The target is an ArsR family transcriptional regulator from Lactobacillaceae.

Target sequence: MKMTTNDVHTTAASDSDIPDDEGLRDILEVFKTMSDPTRMRIILAIAKGPITVNELAAMLDLGQSTVSHQLRILKQTRLVVGDRSGKQIYYHLVDDHVLEIYELTKAHIEEKQHGQ

Starting binder: MSEIEALYLFLSAAVYLVAKKYGAKYKDPEKRKKFIEMAIDLAEDFYEKAEKNGVSPEVMEELKEFIEEIKELQ

Backbone model:
Amino acid sequence: MKMTTNDVHTTAASDSDIPDDEGLRDILEVFKTMSDPTRMRIILAIAKGPITVNELAAMLDLGQSTVSHQLRILKQTRLVVGDRSGKQIYYHLVDDHVLEIYELTKAHIEEKQHGQ
Amino acid sequence: MSEIEALYLFLSAAVYLVAKKYGAKYKDPEKRKKFIEMAIDLAEDFYEKAEKNGVSPEVMEELKEFIEEIKELQ
């Protein structure tokens, strides 16, 4: 199916400039999903590049079942997506803005600590 | 500051900034009210999680300040 301007004219497309009620609710759900320290470590590890469950478990010194459970939650909230390549599924972030918000806020907090 | 303390400070600051910036852009006052209430509930959830994770009293006070700032947006 060709992706053309005809699809852009449908009313099913979201409003573009300002998040609507569902968009703003989605933003808060992202923050809620990030509020688990283990899950956030997984998000930051995935942000470094596509990675499998076994690689995440080894990198973070976590059980494979723990990582799989957290990945299921991250997929349900549409923060990560898994792509099959051969016998493995590689996970990556849906987009970069969660990481950008995290890094900006972390920099702000660190500036406050060192700024006296 | 521990990674856990940084996480909850980050999340509480993020919720406050989103509530402040986008709460003001709602055209429907009832939807605005519900959005701010959701932000308050979420910041309070972060406070409870931080408490369970042993976050220091100094950081807990900062988290409480974010909750109060969000409530002032009502």

All structures and binding effects described here come from computation, not measurement.

## Variant 1

As a result of the binder swaps A14G, Y26M and K31R, predicted affinity increases. Arg31 keeps lysine's salt bridge to target Asp21 and adds a hydrogen bond to the Pro19 backbone, plausibly helped by arginine's extra donors. Met26 trades tyrosine's contacts with target Asp21 and Leu24 for packing against Ile18, while Gly14 nearly loses touch with target Phe31. No swap can be credited alone, and all three carry forward into the template, the best design so far.

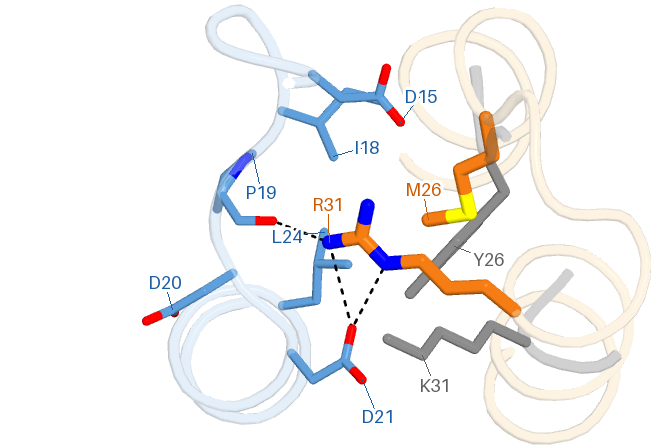
K31R and Y26M near target Ile18, Pro19, Asp21 and Leu24, with old side chains gray, new ones orange and target residues blue. The close-ups each come from a single predicted structure, whose polar contacts are dashed; only those that persist from model to model count as bonds in the text.

## Variant 2

On this prediction, A6I would make binding stronger. Ala6, in the binder's first helix, has no lasting contact, whereas isoleucine reaches target Tyr102, Lys106 and Ile109. The larger nonpolar side chain probably fills space that alanine leaves empty. Ile6 joins the template.

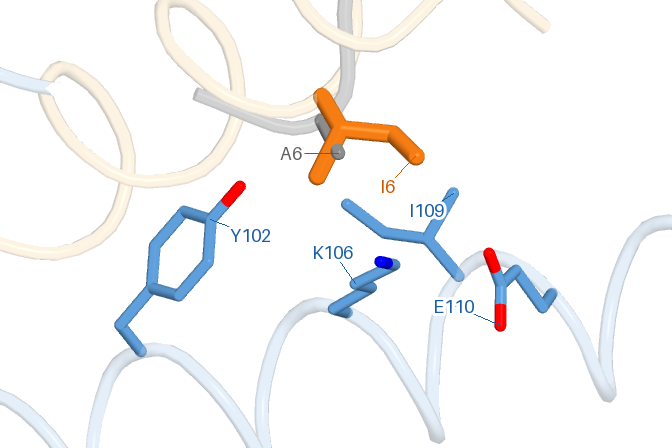
A6I beside target Tyr102, Lys106, Ile109 and Glu110.

## Variant 3

For M1P, L9Q and K34R, the predicted effect on binding is about neutral. Pro1 still lies against target Ile109 and Gln113, and Gln9 retains leucine's contact with Ile109. Arg34 forms a new salt bridge to target Asp21, which binder Arg31 already engages in the template. The template is unchanged.

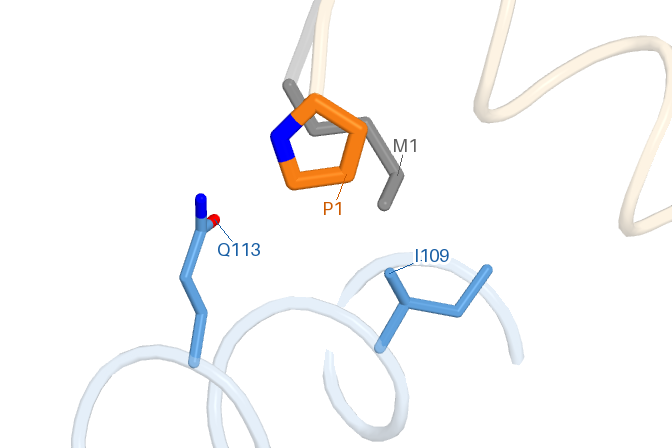
M1P beside target Ile109 and Gln113.

## Variant 4

With D45E in place, the binder appears to match the template in predicted binding. Asp45, in the second helix, only grazes target Ser35, while the longer glutamate forms a salt bridge with target Lys32. Competition from water may cancel the benefit of that charge pair. The swap is not kept.

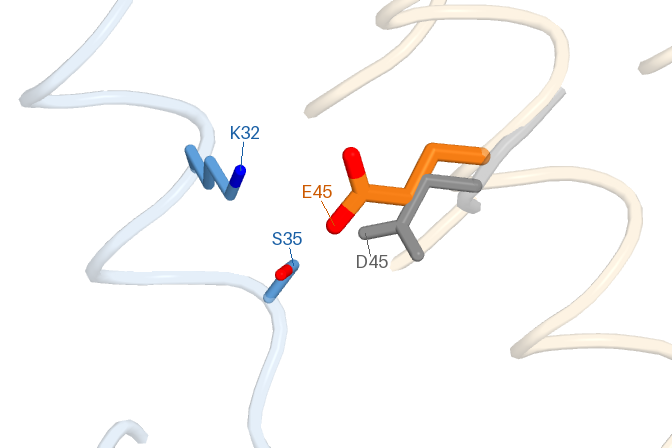
D45E beside target Lys32 and Ser35.

## Variant 5

Consider G14A, K25L and N53L, which leave modelled binding much as it is. Ala14 restores packing on target Phe31, and Leu53 settles against target Pro37. Leu25 retains target Ile18 but gives up lysine's salt bridge to Asp17, and binder Leu9 and Phe10 each shed a contact. Gains and losses may offset each other, and the template stays.

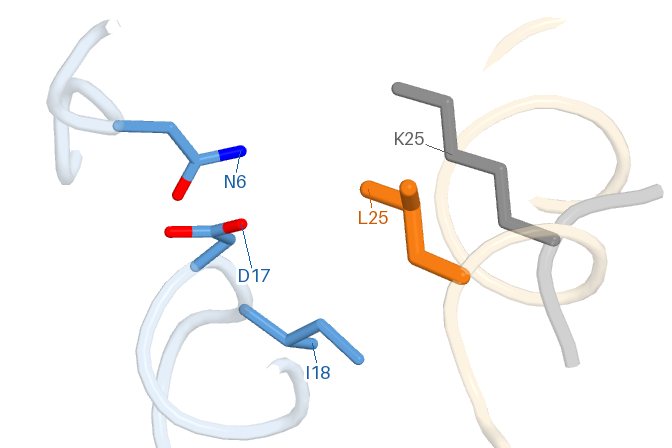
K25L beside target Asp17 and Ile18.

## Variant 6

The binder is changed by M1P, L9Q and M60Q, with no net effect predicted for binding. Pro1 and Gln9 again preserve their predecessors' contacts around target Ile109. Position 60, in the third helix, stays clear of the target with either residue. These sites seem tolerant, but none of the swaps is adopted.

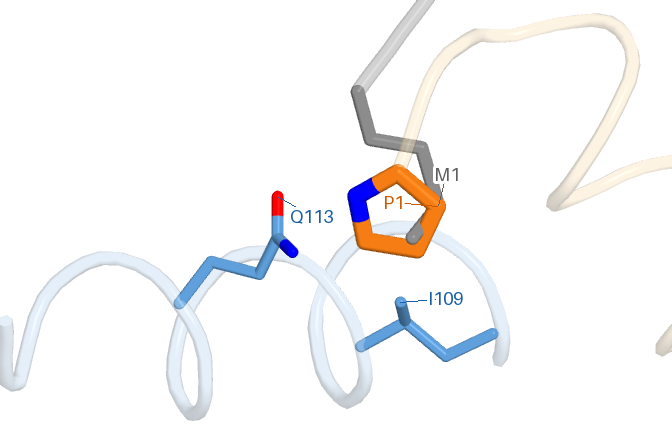
M1P with target Ile109 and Gln113.

## Variant 7

As a result of K49Q, computed affinity decreases. Gln49, in the second helix, hydrogen-bonds to target Ser35 just as lysine does, so that bond alone does not explain the result. Elsewhere, binder Tyr8 stops packing on Ser35 and binder Ile6 leaves target Ile109, though binder Phe46 gains target Lys32. Lysine's length or charge may help seat the binder, and the template keeps it.

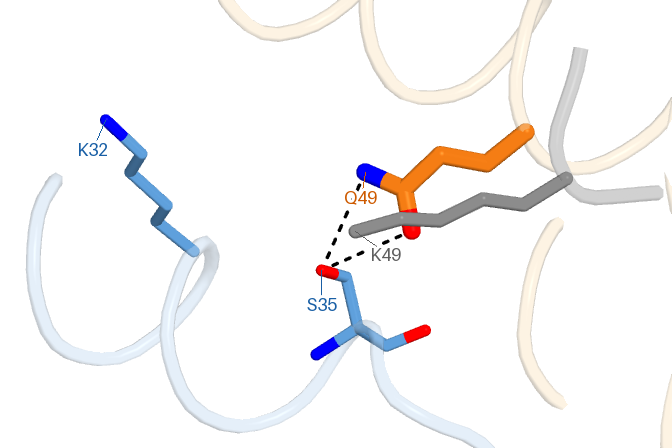
K49Q beside target Lys32 and Ser35.

## Variant 8

On this prediction, K20L, Y22E and K49Y would make binding far weaker. Binder Tyr22 covers target Ile18, Pro19 and Leu24, whereas glutamate only brushes the last two, and its charge probably suits this nonpolar patch poorly. Tyr49 rests against target Ser35 without a hydrogen bond, and position 20 makes no steady contact either way. The template stands.

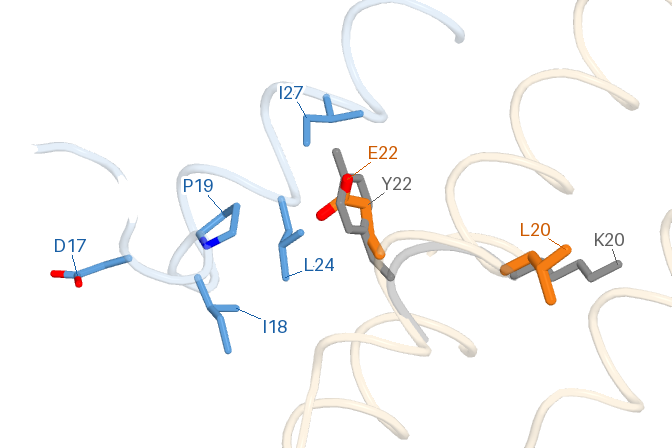
Y22E and K20L near target Ile18, Pro19 and Leu24.

## Variant 9

For L11Y, R31D and F35M, the predicted effect on binding is strongly unfavorable. The variant has no reliable bound arrangement, so only the old contacts offer clues. Tyrosine may crowd the spot where binder Leu11 meets target Phe31, Met34 and Ser35, and Asp31 would bring a like charge toward target Asp21. Met35 replaces a ring that lies on target Leu24 and Leu28. All three are dropped.

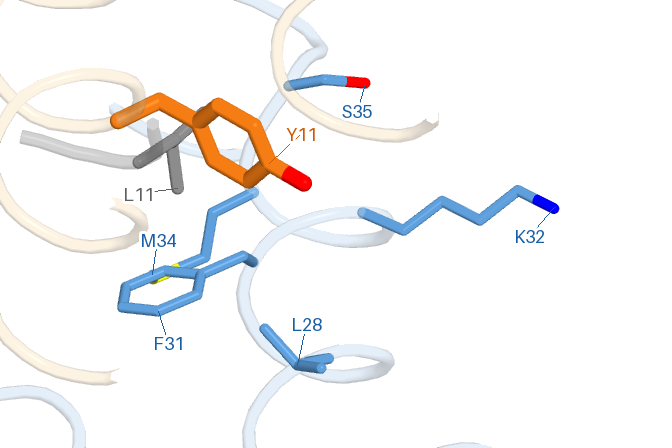
L11Y with target Phe31, Met34 and Ser35.

## Variant 10

With M26I, K33R and N53L in place, the binder is predicted to bind about as well as the template. In the loop after the first helix, Ile26 only skims target Ile18 and Leu24, loosening methionine's contact with Ile18. Position 33 remains off the interface, and Leu53, like asparagine, hardly reaches target Pro37. These light contacts seem to matter little, and nothing carries forward.

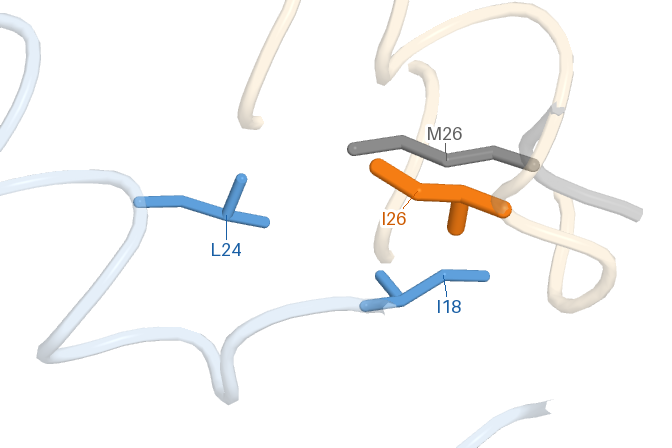
M26I beside target Ile18 and Leu24.

## Variant 11

Consider L9F, Y22W and M26F, which greatly worsen modelled binding. Phe9 still meets target Ile109, Trp22 adds target Ile27 to tyrosine's partners, and Phe26 shifts from target Ile18 to Leu24. Binder Val18 loses Ile27, perhaps displaced by tryptophan. The contacts do not account for so large a drop, and the template is retained.

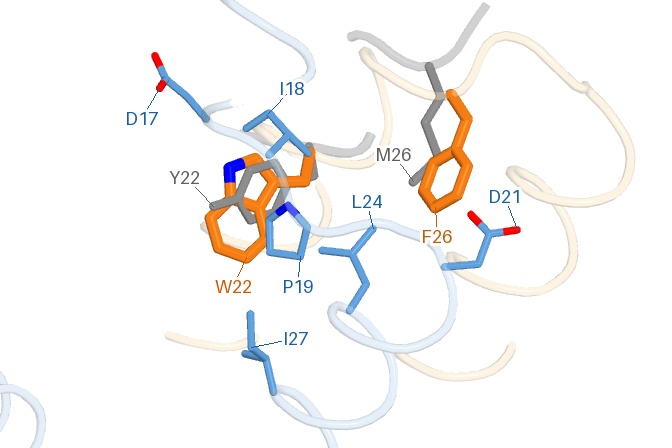
Y22W and M26F near target Ile18, Pro19, Leu24 and Ile27.

## Variant 12

The binder is changed by Y8T, G14A and K49F, and a large impairment of binding is predicted. Thr8 loses the target altogether, including tyrosine's hydrogen bond to the Ser35 backbone. Phe49 cannot hydrogen-bond through its side chain and only grazes target Pro37. Ala14 regains target Phe31, as in variant 5, so losing both bonds to Ser35 is the likelier cause. The swaps are discarded.

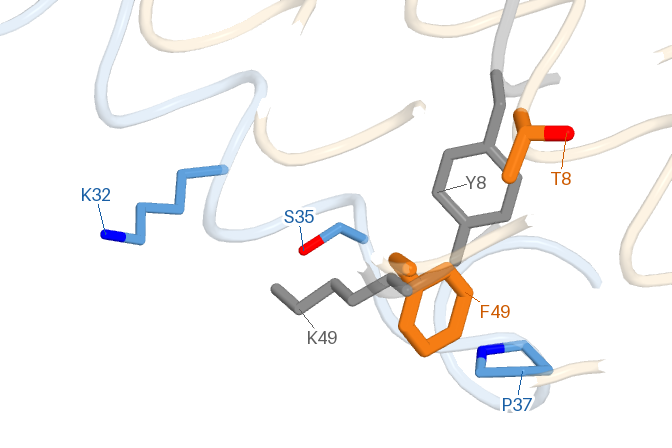
K49F and Y8T near target Lys32, Ser35 and Pro37.

## Variant 13

As a result of R31Q, M38Q and L42Y, expected affinity falls. Gln31 touches target Asp21 but loses the salt bridge and the bond to the Pro19 backbone. Gln38 preserves contact with target Arg25 and Leu28, while Tyr42 keeps leucine's partners and adds a hydrogen bond to target Glu29. The loss of arginine's polar contacts may outweigh that addition. The template stays.

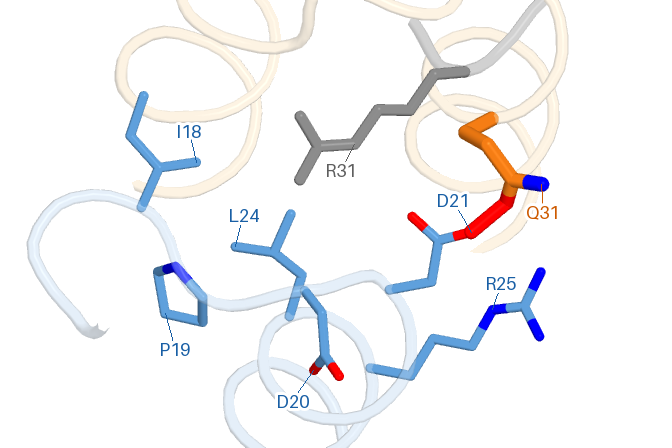
R31Q beside target Pro19, Asp20 and Asp21.

## Variant 14

On this prediction, F10Y, M26R and K49M would weaken binding sharply. Tyr10 leaves target Met34 and Ile101 for Lys106 and Ile109, perhaps because its hydroxyl fits poorly in phenylalanine's nonpolar site. Arg26 exchanges target Ile18 for Leu24 and a salt bridge to Asp21, and Met49 loses the hydrogen bond to target Ser35. None is carried forward.

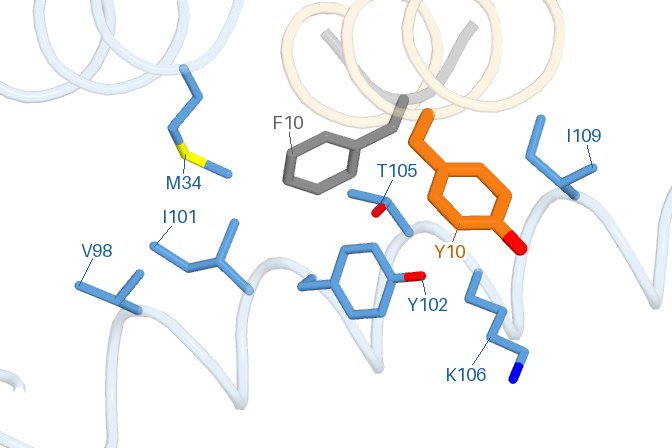
F10Y among target Met34, Ile101, Tyr102, Thr105, Lys106 and Ile109.

## Variant 15

For G14L, F35L and K49L, the predicted effect on binding is unfavorable. Leu14 gains packing on target Phe31, but Leu35 no longer reaches target Leu24 and Leu28 as phenylalanine does. Leu49 also forfeits the hydrogen bond to target Ser35. Either loss could explain the decline, and the template is unchanged.

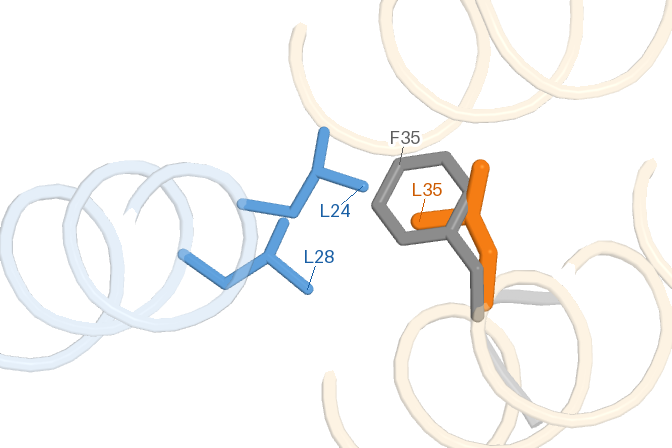
F35L beside target Leu24 and Leu28.

## Variant 16

With Y8H, L11F and L42Y in place, the binder appears to fall far below the template in predicted binding. His8 loses tyrosine's hold on target Ser35, and Phe11 swings from target Met34 toward Lys32. Tyr42 again hydrogen-bonds to target Glu29. Binder Val15 loses target Phe31 and binder Phe35 loses target Leu28, suggesting that the added bulk disturbs the central packing. The template stands.

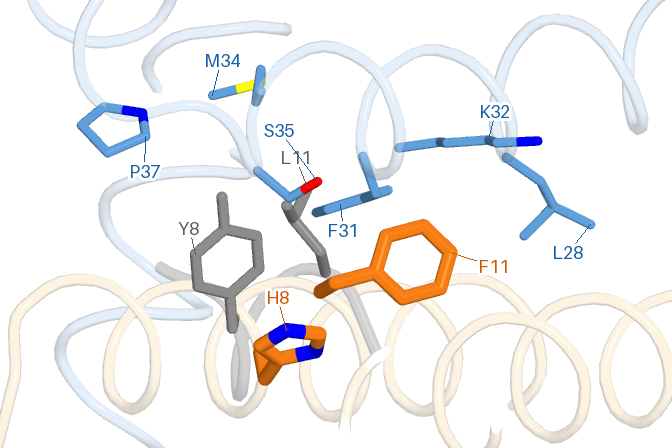
L11F and Y8H near target Phe31, Lys32, Met34 and Ser35.

## Variant 17

Consider V15F, L42V and K49L, which severely worsen predicted binding. No dependable model of the complex emerges, so any explanation is tentative. Phenylalanine may be too large where binder Val15 meets target Phe31, and valine too short to replace binder Leu42 against target Leu28 and Lys32. Leu49 also removes the side chain that bonds to target Ser35. These swaps are not kept.

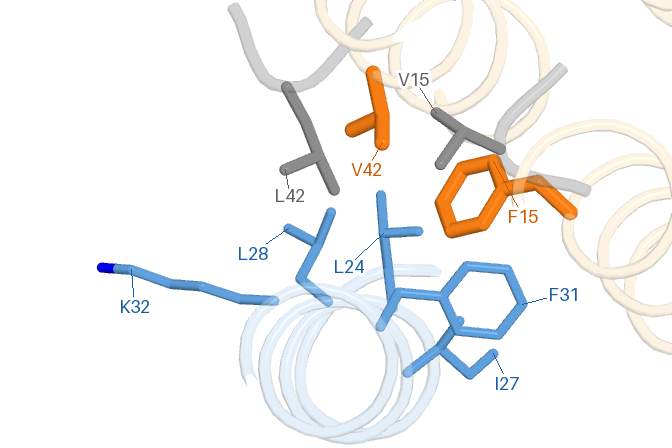
V15F and L42V with target Leu28, Phe31 and Lys32.

## The final design

The best design overall is variant 2, carrying A6I, A14G, Y26M and K31R. It is predicted to bind far better than the starting binder, with a confidently modelled interface.

Final binder: MSEIEILYLFLSAGVYLVAKKYGAKMKDPERRKKFIEMAIDLAEDFYEKAEKNGVSPEVMEELKEFIEEIKELQ

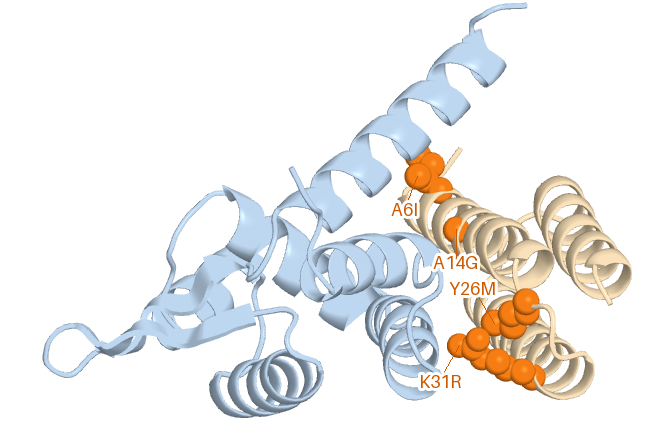
The final complex, with the target pale blue, the binder pale orange and side chains that differ from the start as orange spheres.

## What the target wants

The predictions favor a closely fitted nonpolar face. Binder Leu11, Val15, Val18 and Phe46 surround target Phe31, while binder Phe35, Met38 and Leu42 cover target Leu28. Binder Tyr22 lies across target Ile18, Pro19 and Leu24, and binder Phe10 sits among target Met34, Ile101, Tyr102 and Thr105. A branched nonpolar side chain at binder position 6, reaching target Tyr102, Lys106 and Ile109, gives the only predicted gain traceable to a single swap.

Among polar contacts, the models favor Arg31 facing target Asp21 and the Pro19 backbone, and both Tyr8 and Lys49 hydrogen-bonding to target Ser35. Every variant that replaces binder Lys49 fares worse, including the one that changes nothing else. Binder positions 1, 33, 45, 53 and 60 tolerate the swaps tried, and extra salt bridges do not guarantee a predicted gain.

The predictions argue against larger aromatics at binder positions 10, 11, 15 and 22, acidic residues at 22 and 31, and smaller residues at 8 and 35. Those warnings come from combined swaps, so each is less certain than the case for Ile6 and Lys49.